# Antibody Fv designs against a halobacterial output domain protein

The starting design is an antibody Fv that sits on its target, a halobacterial output domain-containing protein from Natrinema, mainly through heavy CDR-H2. Every effect described here rests on a computed score for the interface of a predicted structure, and nothing is measured.

Target: MPTTVPTSTRVVQGVAAREGVDPIDLEPPLHAVVDTDALDALYRPVGDGSRTPVAVEFSYRGHRIHIDDSGEIDLSADVSATGSTPSENEN

Starting design: VH: DVQLVESGGGLVQPGGSRKLSCSASGFSISEYIMHWVRQAPEKGLEWVAYIDGVLGVRYYADTVKGRFTISRDDPKNTLFLQMTSLRSEDTAMYYCVRSPPRGSPYDDFFWGQGTTLTVSS VL: DIVMTQATSSVPVTPGESVSISCRSSKSVQNSKGIIYLYWFLQRPGQSPQLLIYRASNRASGVPDRFSGSGSGTAFTLTISRLEAEDVGVYYCMQGLEVPLTFGAGTKLELK

In silico complex, binder last:
């Protein structure tokens, strides 16, 4: 059976995989940084297939997360935080 | 009989575009992490991008971010690298590489034979 | 980015001898559960790379037992005992802990 994985879950698992840790061990949890219910709602397919095109970018645990209009997730190192503490100004 | 066959290379002018393909057989790319790795002539290896087959989450090297897009067609079991704004430093052999998902009890980096991209005027 | 350093670029070798190749990382490549994301590849002349060692010390399927890997933290060694002529080529270490995945510059083994 196909299962739709929520966008916030894809972000958490992607970050955990990049860092080589269990997703449950990520601190702070993603919902402490962004509104995960809102994020998931933005990218959820609706019954008639219409969805407002939107791109979202934020920082989480030193990663820059970019989610494009189609819901594709790109993760990269936060370039301003490389070799230093995470930057809060990368949104 | 796992096989990865890259194609789509060749000669391209600077500023041009090219789409590389990697046809996979013997396994489903949707169950693995798929990578592109490149090697400039007589140089070392440089990781370019990967996509997690289960999650669809993508990662790019800074040298290609914004210019390259990794994607896949799961029904055709084919991985792609869409390249735009090509530069001479993108000249390399491009390899398609498979690795298991994180948390697997083993690792394996299975490499294709590569396809050559030459960016030259 | 984690920088992988292979200080020796070329080693002349004779079949039958034992050879060690070093790799250092700029930071630990081990996660909090103790998994070491350190890999060794061999690229023989005219061929694509092949995996030799995963997770610092585990031989990949089909790799002869004359290849062994060791190390932890930031310092790693690939050892080839009783080297054979077919072992010539370029040996790369790679870290897989963090994106971007990064390789050492390679160590070429050449017959004397």
């Amino acid at each position: 059976m196909p299962t739709t994985v929520p966008t916030s879950t894809r972000v958490v698992q992607g970050v955990a995989a990049r860092e080589g840790v269990d997703p449950i061990d990520l601190e702070p949890p993603l919902h402490a940084v962004v509104d995960t219910d809102a994020l998931d709602a933005l990218y959820r397919p609706v019954g008639d297939g219409s969805r407002t095109p939107v791109a979202v970018e934020f920082s989480y645990r030193g990663h820059r997360i970019h989610i494009d209009d189609s819901g594709e997730i790109d993760l990269s190192a936060d370039v301003s935080a490389t070799g230093s503490t995470p930057s809060e100004n990368e949104n | 009989d796992v096989q990865l066959v890259e194609s789509g290379g060749g000669l391209v002018q600077p500023g041009g575009s090219r789409k590389l393909s990697c046809s996979a057989s013997g396994f489903s790319i949707s169950e693995y992490i798929m990578h592109w790795v490149r090697q400039a002539p007589e140089k070392g290896l440089e990781w370019v991008a990967y996509i997690d087959g289960v999650l669809g989450v993508r990662y790019y090297a800074d040298t290609v971010k914004g210019r390259f897009t990794i994607s896949r067609d799961d029904p055709k079991n084919t991985l792609f690298l869409q390249m735009t704004s090509l530069r001479s430093e993108d000249t390399a052999m491009y390899y398609c590489v498979r690795s298991p998902p994180r948390g697997s009890p083993y690792d394996d980096f299975f490499w294709g034979q590569g396809t050559t991209l030459t960016v030259s005027s | 980015d984690i920088v992988m350093t292979q200080a020796t670029s070329s080693v002349p070798v004779t079949p039958g001898e034992s050879v060690s190749i070093s790799c250092r990382s700029s930071k630990s490549v081990q996660n909090s559960k103790g998994i070491i994301y350190l890999y060794w590849f061999l690229q023989r002349p005219g061929q694509s790379p092949q995996l030799l060692i995963y997770r610092a010390s585990n031989r990949a399927s089909g790799v002869p037992d004359r290849f062994s890997g060791s190390g932890s933290g930031t310092a790693f060694t690939l050892t080839i005992s009783r080297l054979e002529a077919e072992d010539v080529g370029v040996y790369y270490c790679m870290q897989g802990l963090e994106v971007p995945l990064t390789f050492g510059a390679g160590t070429k083994l050449e017959l004397k």

Numbering is sequential along each chain; residues marked heavy or light belong to the binder.

Heavy R58 pairs its backbone with I73 and L75 of a target strand and forms salt bridges with target D68 and D74. Heavy L55, V57 and Y59 lie against the helix running through target R10, Q13, G14 and R18, while heavy R102 reaches A17. Light V99, N31 and K33 meet target R18, G20 and D22, respectively. Each design is compared with the parent, the best design so far.

## 1. Heavy R58S, light Y37M and L97R

This design scores far below the parent and has no reliable pose. Serine cannot replace the salt bridges from heavy R58 to target D68 and D74, a plausible cause. Light Y37 and L97 had little or no target contact, though their replacements may also matter.

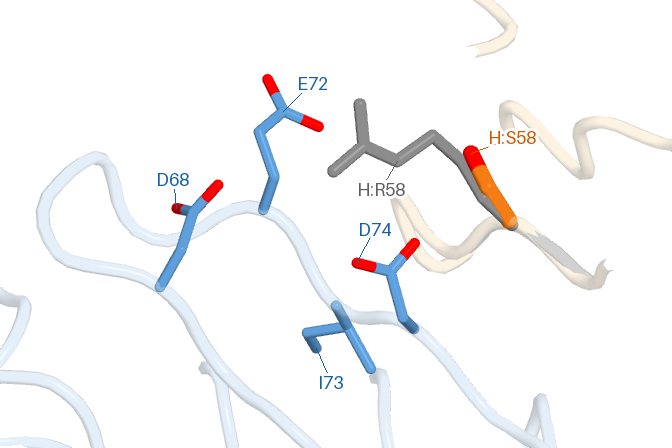
Heavy R58S overlaid on the parent pose near target D68 and D74, with the old side chain gray, the new one orange and target residues blue. Here and below, any dashes link polar atoms that lie close in one sampled model; the text follows the consensus of the predictions, so the two can differ.

## 2. Heavy V57I, R58S and R102K

The modelled interface deteriorates sharply, leaving the placement uncertain. The heavy R58 salt bridges are again removed. Isoleucine also adds bulk where heavy V57 fits against target G14, I73 and L75, and lysine may not reproduce the hydrogen bond from heavy R102 to the target A17 backbone.

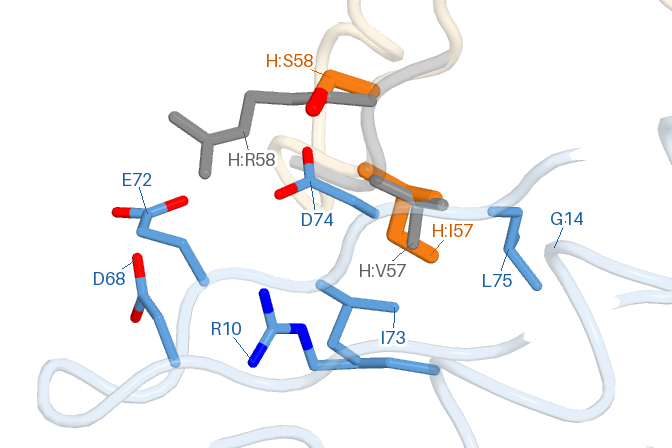
Heavy V57I and R58S overlaid on the parent pose near target G14, I73, D74 and L75.

## 3. Heavy L55E, light N31R and L97Y

By the score, this combination is greatly inferior, with no dependable pose. Glutamate puts a charge where heavy L55 rests on target Q13. Arginine may disrupt the hydrogen bond from light N31 to the target G20 backbone, and tyrosine enlarges light 97 beside the same turn.

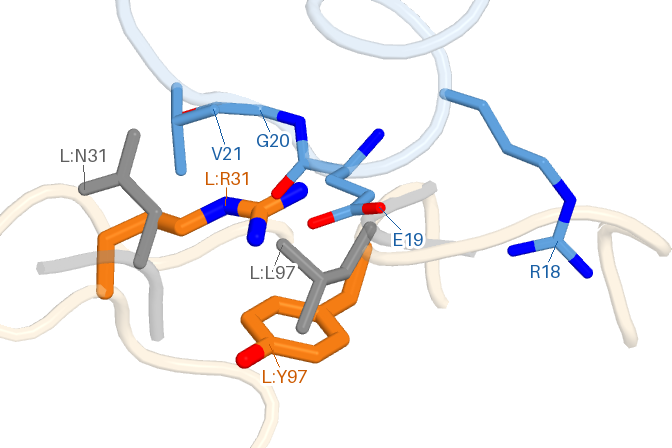
Light N31R and L97Y overlaid on the parent pose near target R18, E19 and G20.

## 4. Heavy G56V and light E98M

The pair scores below the parent and is not placed with confidence. Heavy G56 only grazed target R10, E72 and I73, and light E98 only grazed R18, so the contacts offer little explanation.

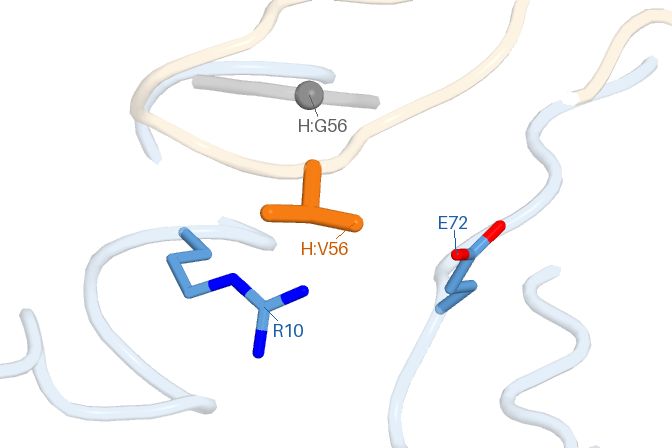
Heavy G56V beside target R10 and E72.

## 5. Heavy G56V and Y59N, light L101W

The modelled interface improves, and this design becomes the parent. Heavy V56 makes a backbone hydrogen bond to target R10. Heavy Y59 lay against target R18 and L75, whereas the smaller asparagine hydrogen-bonds to R18. Light W101, like the leucine, has no stable target contact.

The pose shifts: heavy Y60 and K65 gain hydrogen bonds to target D74 and the A77 backbone, and light L97 settles against G20. Heavy R102 leaves target A17, and light N31 loses its bond to G20. No single mutation can be credited.

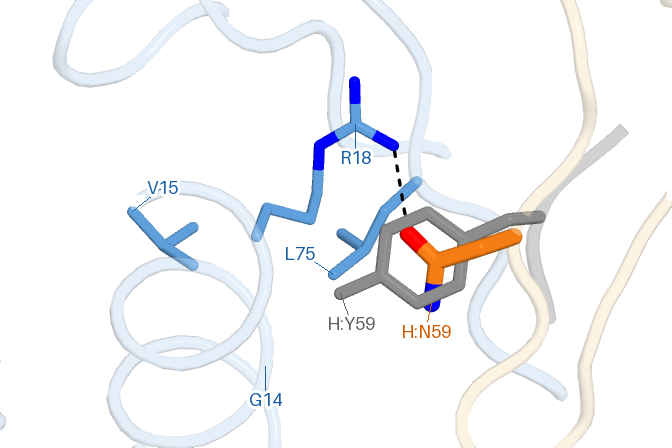
Heavy Y59N beside target R18 and L75.

## 6. Heavy N59Y, light E98K and P100L

These mutations score well below the parent. The restored tyrosine hydrogen-bonds to target R18 and touches L75 and S76; light K98 adds R18 to its E19 contact, and light L100 brushes R18. However, heavy Y60 loses target D74 and heavy K65 loses its bond to A77. The larger ring may keep the framework off the strand.

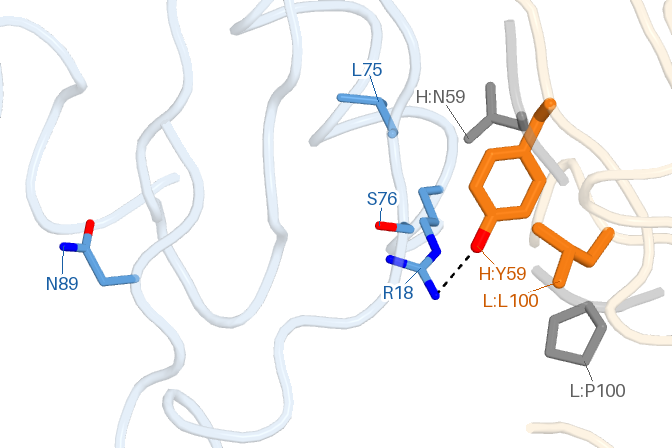
Heavy N59Y and light P100L near target R18, L75 and S76.

## 7. Heavy L55V and N59A, light E98R

The result is far inferior by the score, and the pose is unresolved. Valine shortens heavy 55, which lay against target R10 and Q13, while alanine removes the side-chain hydrogen bond from heavy N59 to R18. Light 98 also reverses its charge beside target E19.

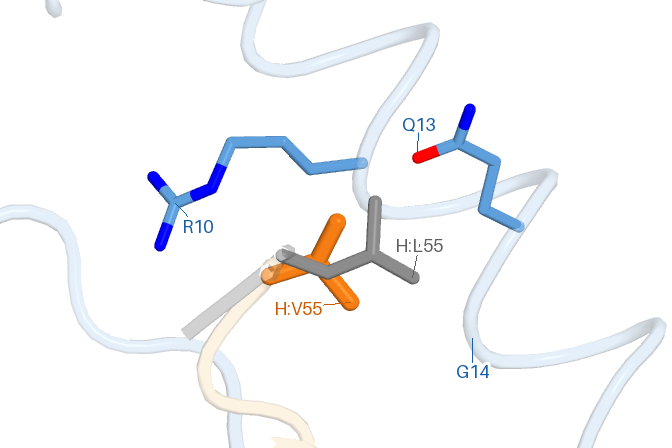
Heavy L55V beside target R10, Q13 and G14.

## 8. Light K33H and E98M

This design scores level with the parent, which stays. Light H33 trades the salt bridge with target D22 for a hydrogen bond, and light M98 lies against E19 as the glutamate did. Heavy K65 stops touching target S76. Neither light-chain charge appears essential here.

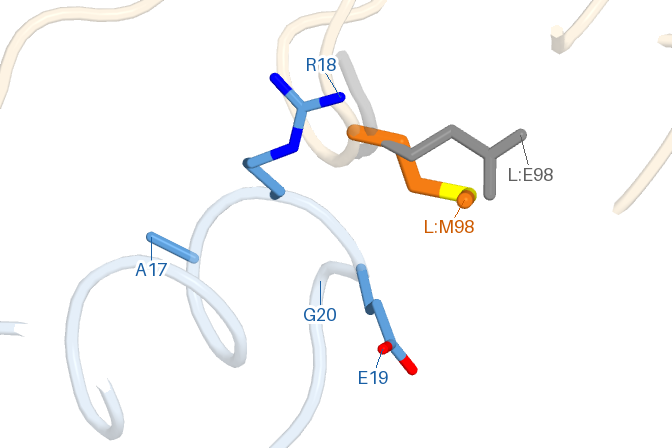
Light E98M beside target R18, E19 and G20.

## 9. Heavy R58K and light T102N

The modelled interface holds steady, so the parent is retained. Lysine keeps the backbone pairing with target I73 and L75 but forms its salt bridge with E72 instead of D68 and D74. Heavy Y60 loses its bond to target D74, and light 102 stays out of contact. Either basic residue seems to suit this acidic patch.

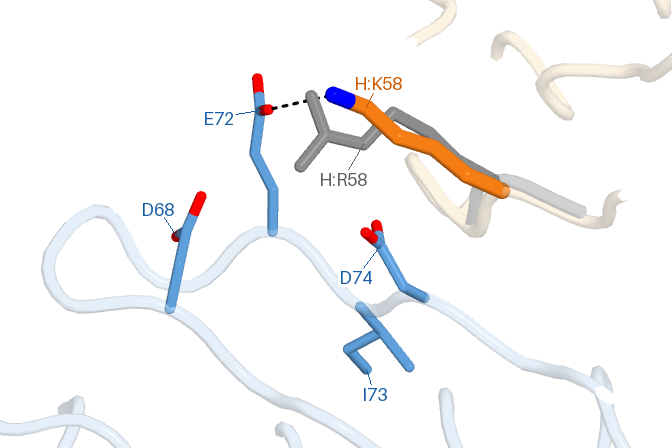
Heavy R58K among target D68, E72 and D74.

## 10. Heavy N59L, light V99A and T102I

The design falls far below the parent, without a trustworthy pose. Leucine lacks the amide through which heavy N59 bonds to target R18, and alanine trims light V99 where it presses on that same arginine. Weakening both contacts may explain the drop; light T102 had no lasting target contact.

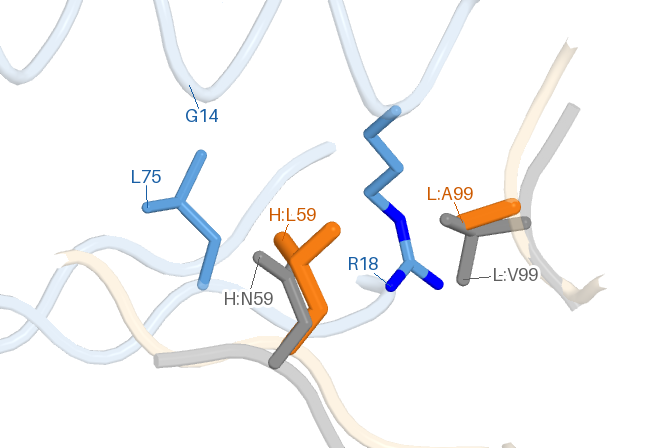
Heavy N59L and light V99A around target R18.

## 11. Heavy L55D, V57K and R58E

Here the modelled interface deteriorates severely, and no firm placement emerges. Charges replace two hydrophobic residues, heavy L55 against target R10 and Q13 and heavy V57 against R10, I73 and L75. Glutamate at heavy 58 would also face target D68 and D74, probably turning attraction into repulsion.

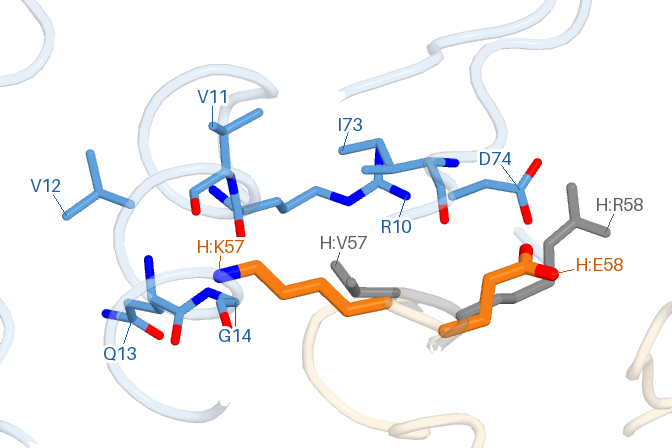
Heavy R58E and V57K overlaid on the parent pose near target R10, I73 and D74.

## 12. Heavy L55I, light E98D and T102K

This variant scores much lower than the parent and lacks a convincing pose. Isoleucine branches closer to the backbone than leucine and may fit poorly against target R10 and Q13. Aspartate shortens light 98 beside target E19, and lysine adds charge at a position without target contact. The cause remains unclear.

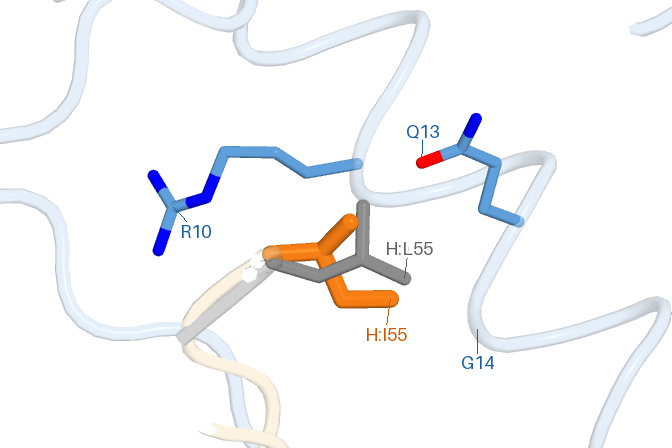
Heavy L55I beside target R10, Q13 and G14.

## 13. Heavy L55Y and light E98M

The pair is superior by the score and becomes the parent. Heavy Y55 keeps the backbone bond to target R10 and the contacts with R10 and Q13, and its longer aromatic side chain also reaches V5. Light M98 still touches target E19, while heavy V57 loses I73. Since light E98M brought no gain in design 8, tyrosine is the likelier contributor, although it is not tested alone.

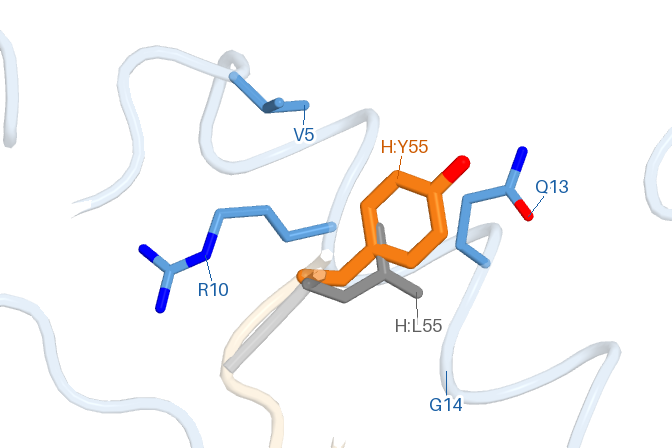
Heavy L55Y beside target V5, R10 and Q13.

## 14. Heavy V56L and R58Y, light L97F

The score puts this design far beneath the parent, with its pose in doubt. Tyrosine cannot form the salt bridges that heavy R58 makes in this parent with target D68, E72 and D74. The other mutations add bulk at heavy 56, beside target T3 and R10, and at light 97, against G20.

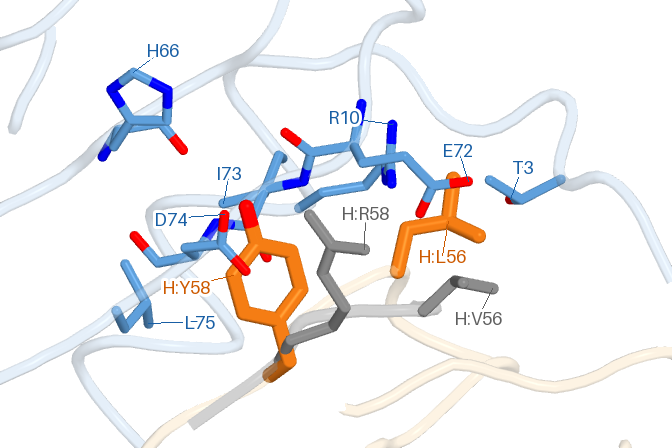
Heavy R58Y and V56L overlaid on the parent pose near target T3, R10, E72 and D74.

## 15. Heavy Y55L, V56G and N59Y

Restoring these starting residues makes the modelled interface deteriorate. Heavy L55 no longer reaches target V5, heavy G56 bonds to the I73 backbone instead of R10, and heavy Y59 keeps the R18 bond while adding L75. The pose shifts, and heavy V57 regains target I73. As in design 6, tyrosine at heavy 59 coincides with loss of the framework bonds to target D74 and A77.

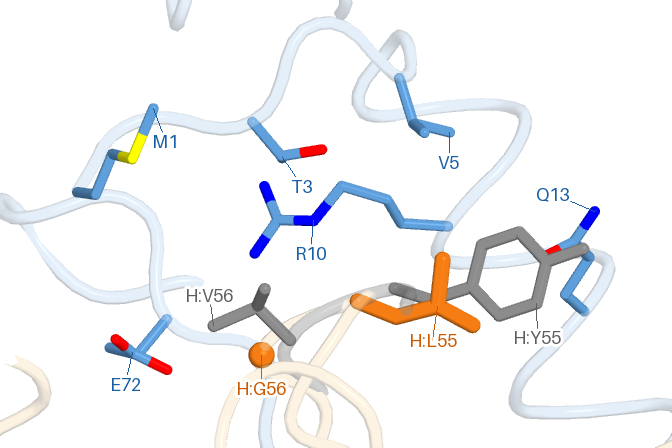
Heavy Y55L and V56G near target V5, R10, Q13 and E72.

## 16. Light K27L and V99E

This pair scores far below the parent and yields no credible pose. Light V99 lay against target R18 and paired with its backbone. Glutamate might seem a natural partner for arginine, but the site may need a compact nonpolar group instead. Light K27 had no consistent target contact, though an indirect effect is possible.

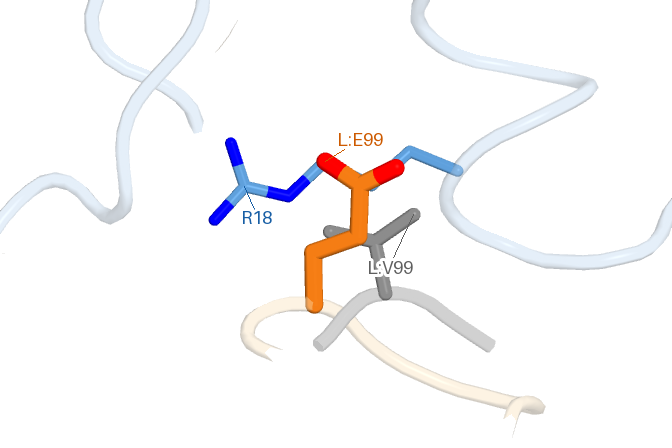
Light V99E beside target R18.

## 17. Heavy Y106D and F109I, light K33H

This design scores above the parent and replaces it. Light H33 hydrogen-bonds to target D22, which the lysine scarcely reached in this parent, and heavy V57 recovers I73. Neither CDR-H3 position holds a target contact before or after. They may act through loop shape, and histidine brought no gain in design 8, so the credit cannot be assigned.

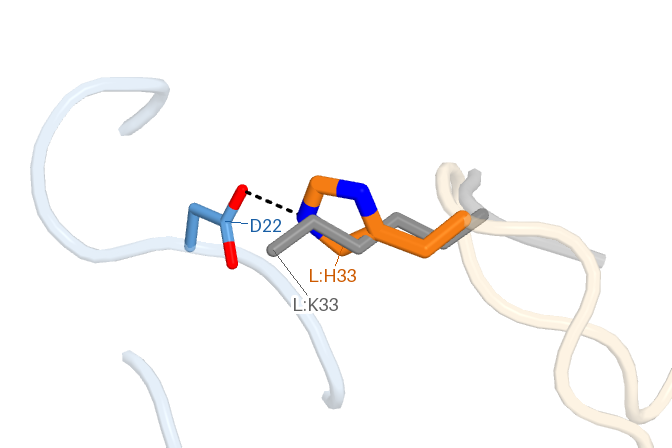
Light K33H beside target D22.

## 18. Heavy V56W and R58F, light L97Q

The design is markedly inferior by the score, and its placement is unreliable. Phenylalanine removes the heavy R58 salt bridges to target D68 and D74. Tryptophan may crowd heavy 56 where its backbone bonds to target R10, and glutamine makes the light 97 contact with G20 polar.

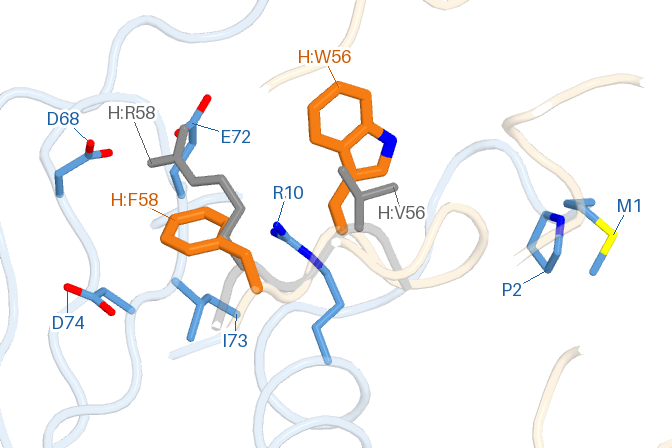
Heavy R58F and V56W near target R10, D68, E72 and D74.

## The resulting design

Design 17 is the best overall. It scores far above the start, with a moderately confident predicted interface. It carries heavy L55Y, G56V, Y59N, Y106D and F109I, and light K33H, E98M and L101W.

Final design: VH: DVQLVESGGGLVQPGGSRKLSCSASGFSISEYIMHWVRQAPEKGLEWVAYIDGVYVVRNYADTVKGRFTISRDDPKNTLFLQMTSLRSEDTAMYYCVRSPPRGSPDDDIFWGQGTTLTVSS VL: DIVMTQATSSVPVTPGESVSISCRSSKSVQNSHGIIYLYWFLQRPGQSPQLLIYRASNRASGVPDRFSGSGSGTAFTLTISRLEAEDVGVYYCMQGLMVPWTFGAGTKLELK

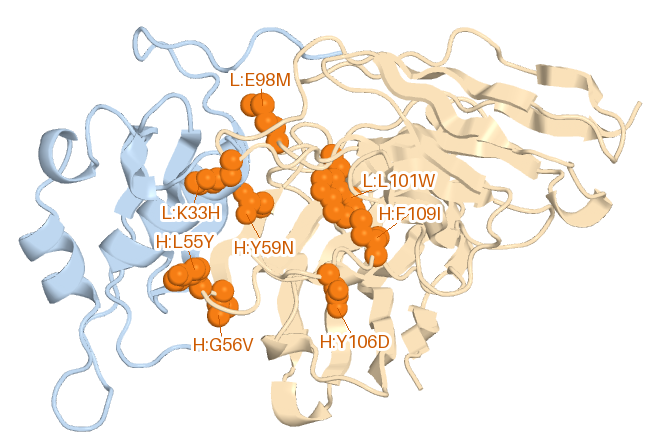
The final complex, with the target pale blue, the binder pale orange and side chains that differ from the start as orange spheres.

## What the target wants

The predictions favor a CDR-H2 that pairs with the target strand at I73 and L75 and offers arginine or lysine at heavy 58 to the acidic D68, E72 and D74. Around it they favor tyrosine at heavy 55 against target V5, R10 and Q13, and valines at heavy 56 and 57. Framework residues heavy Y60 and K65 extend the strand contact.

At target R18, the favored partners are a small polar asparagine at heavy 59 and a nonpolar valine at light 99. Toward the edge, histidine at light 33 suits target D22, leucine at light 97 covers G20, and methionine at light 98 is tolerated beside E19.

The predictions disfavor neutral or acidic residues at heavy 58, acidic or beta-branched ones at heavy 55, and replacements that weaken the grip on target R18. Because every design combines mutations, these preferences are inferred from recurring patterns.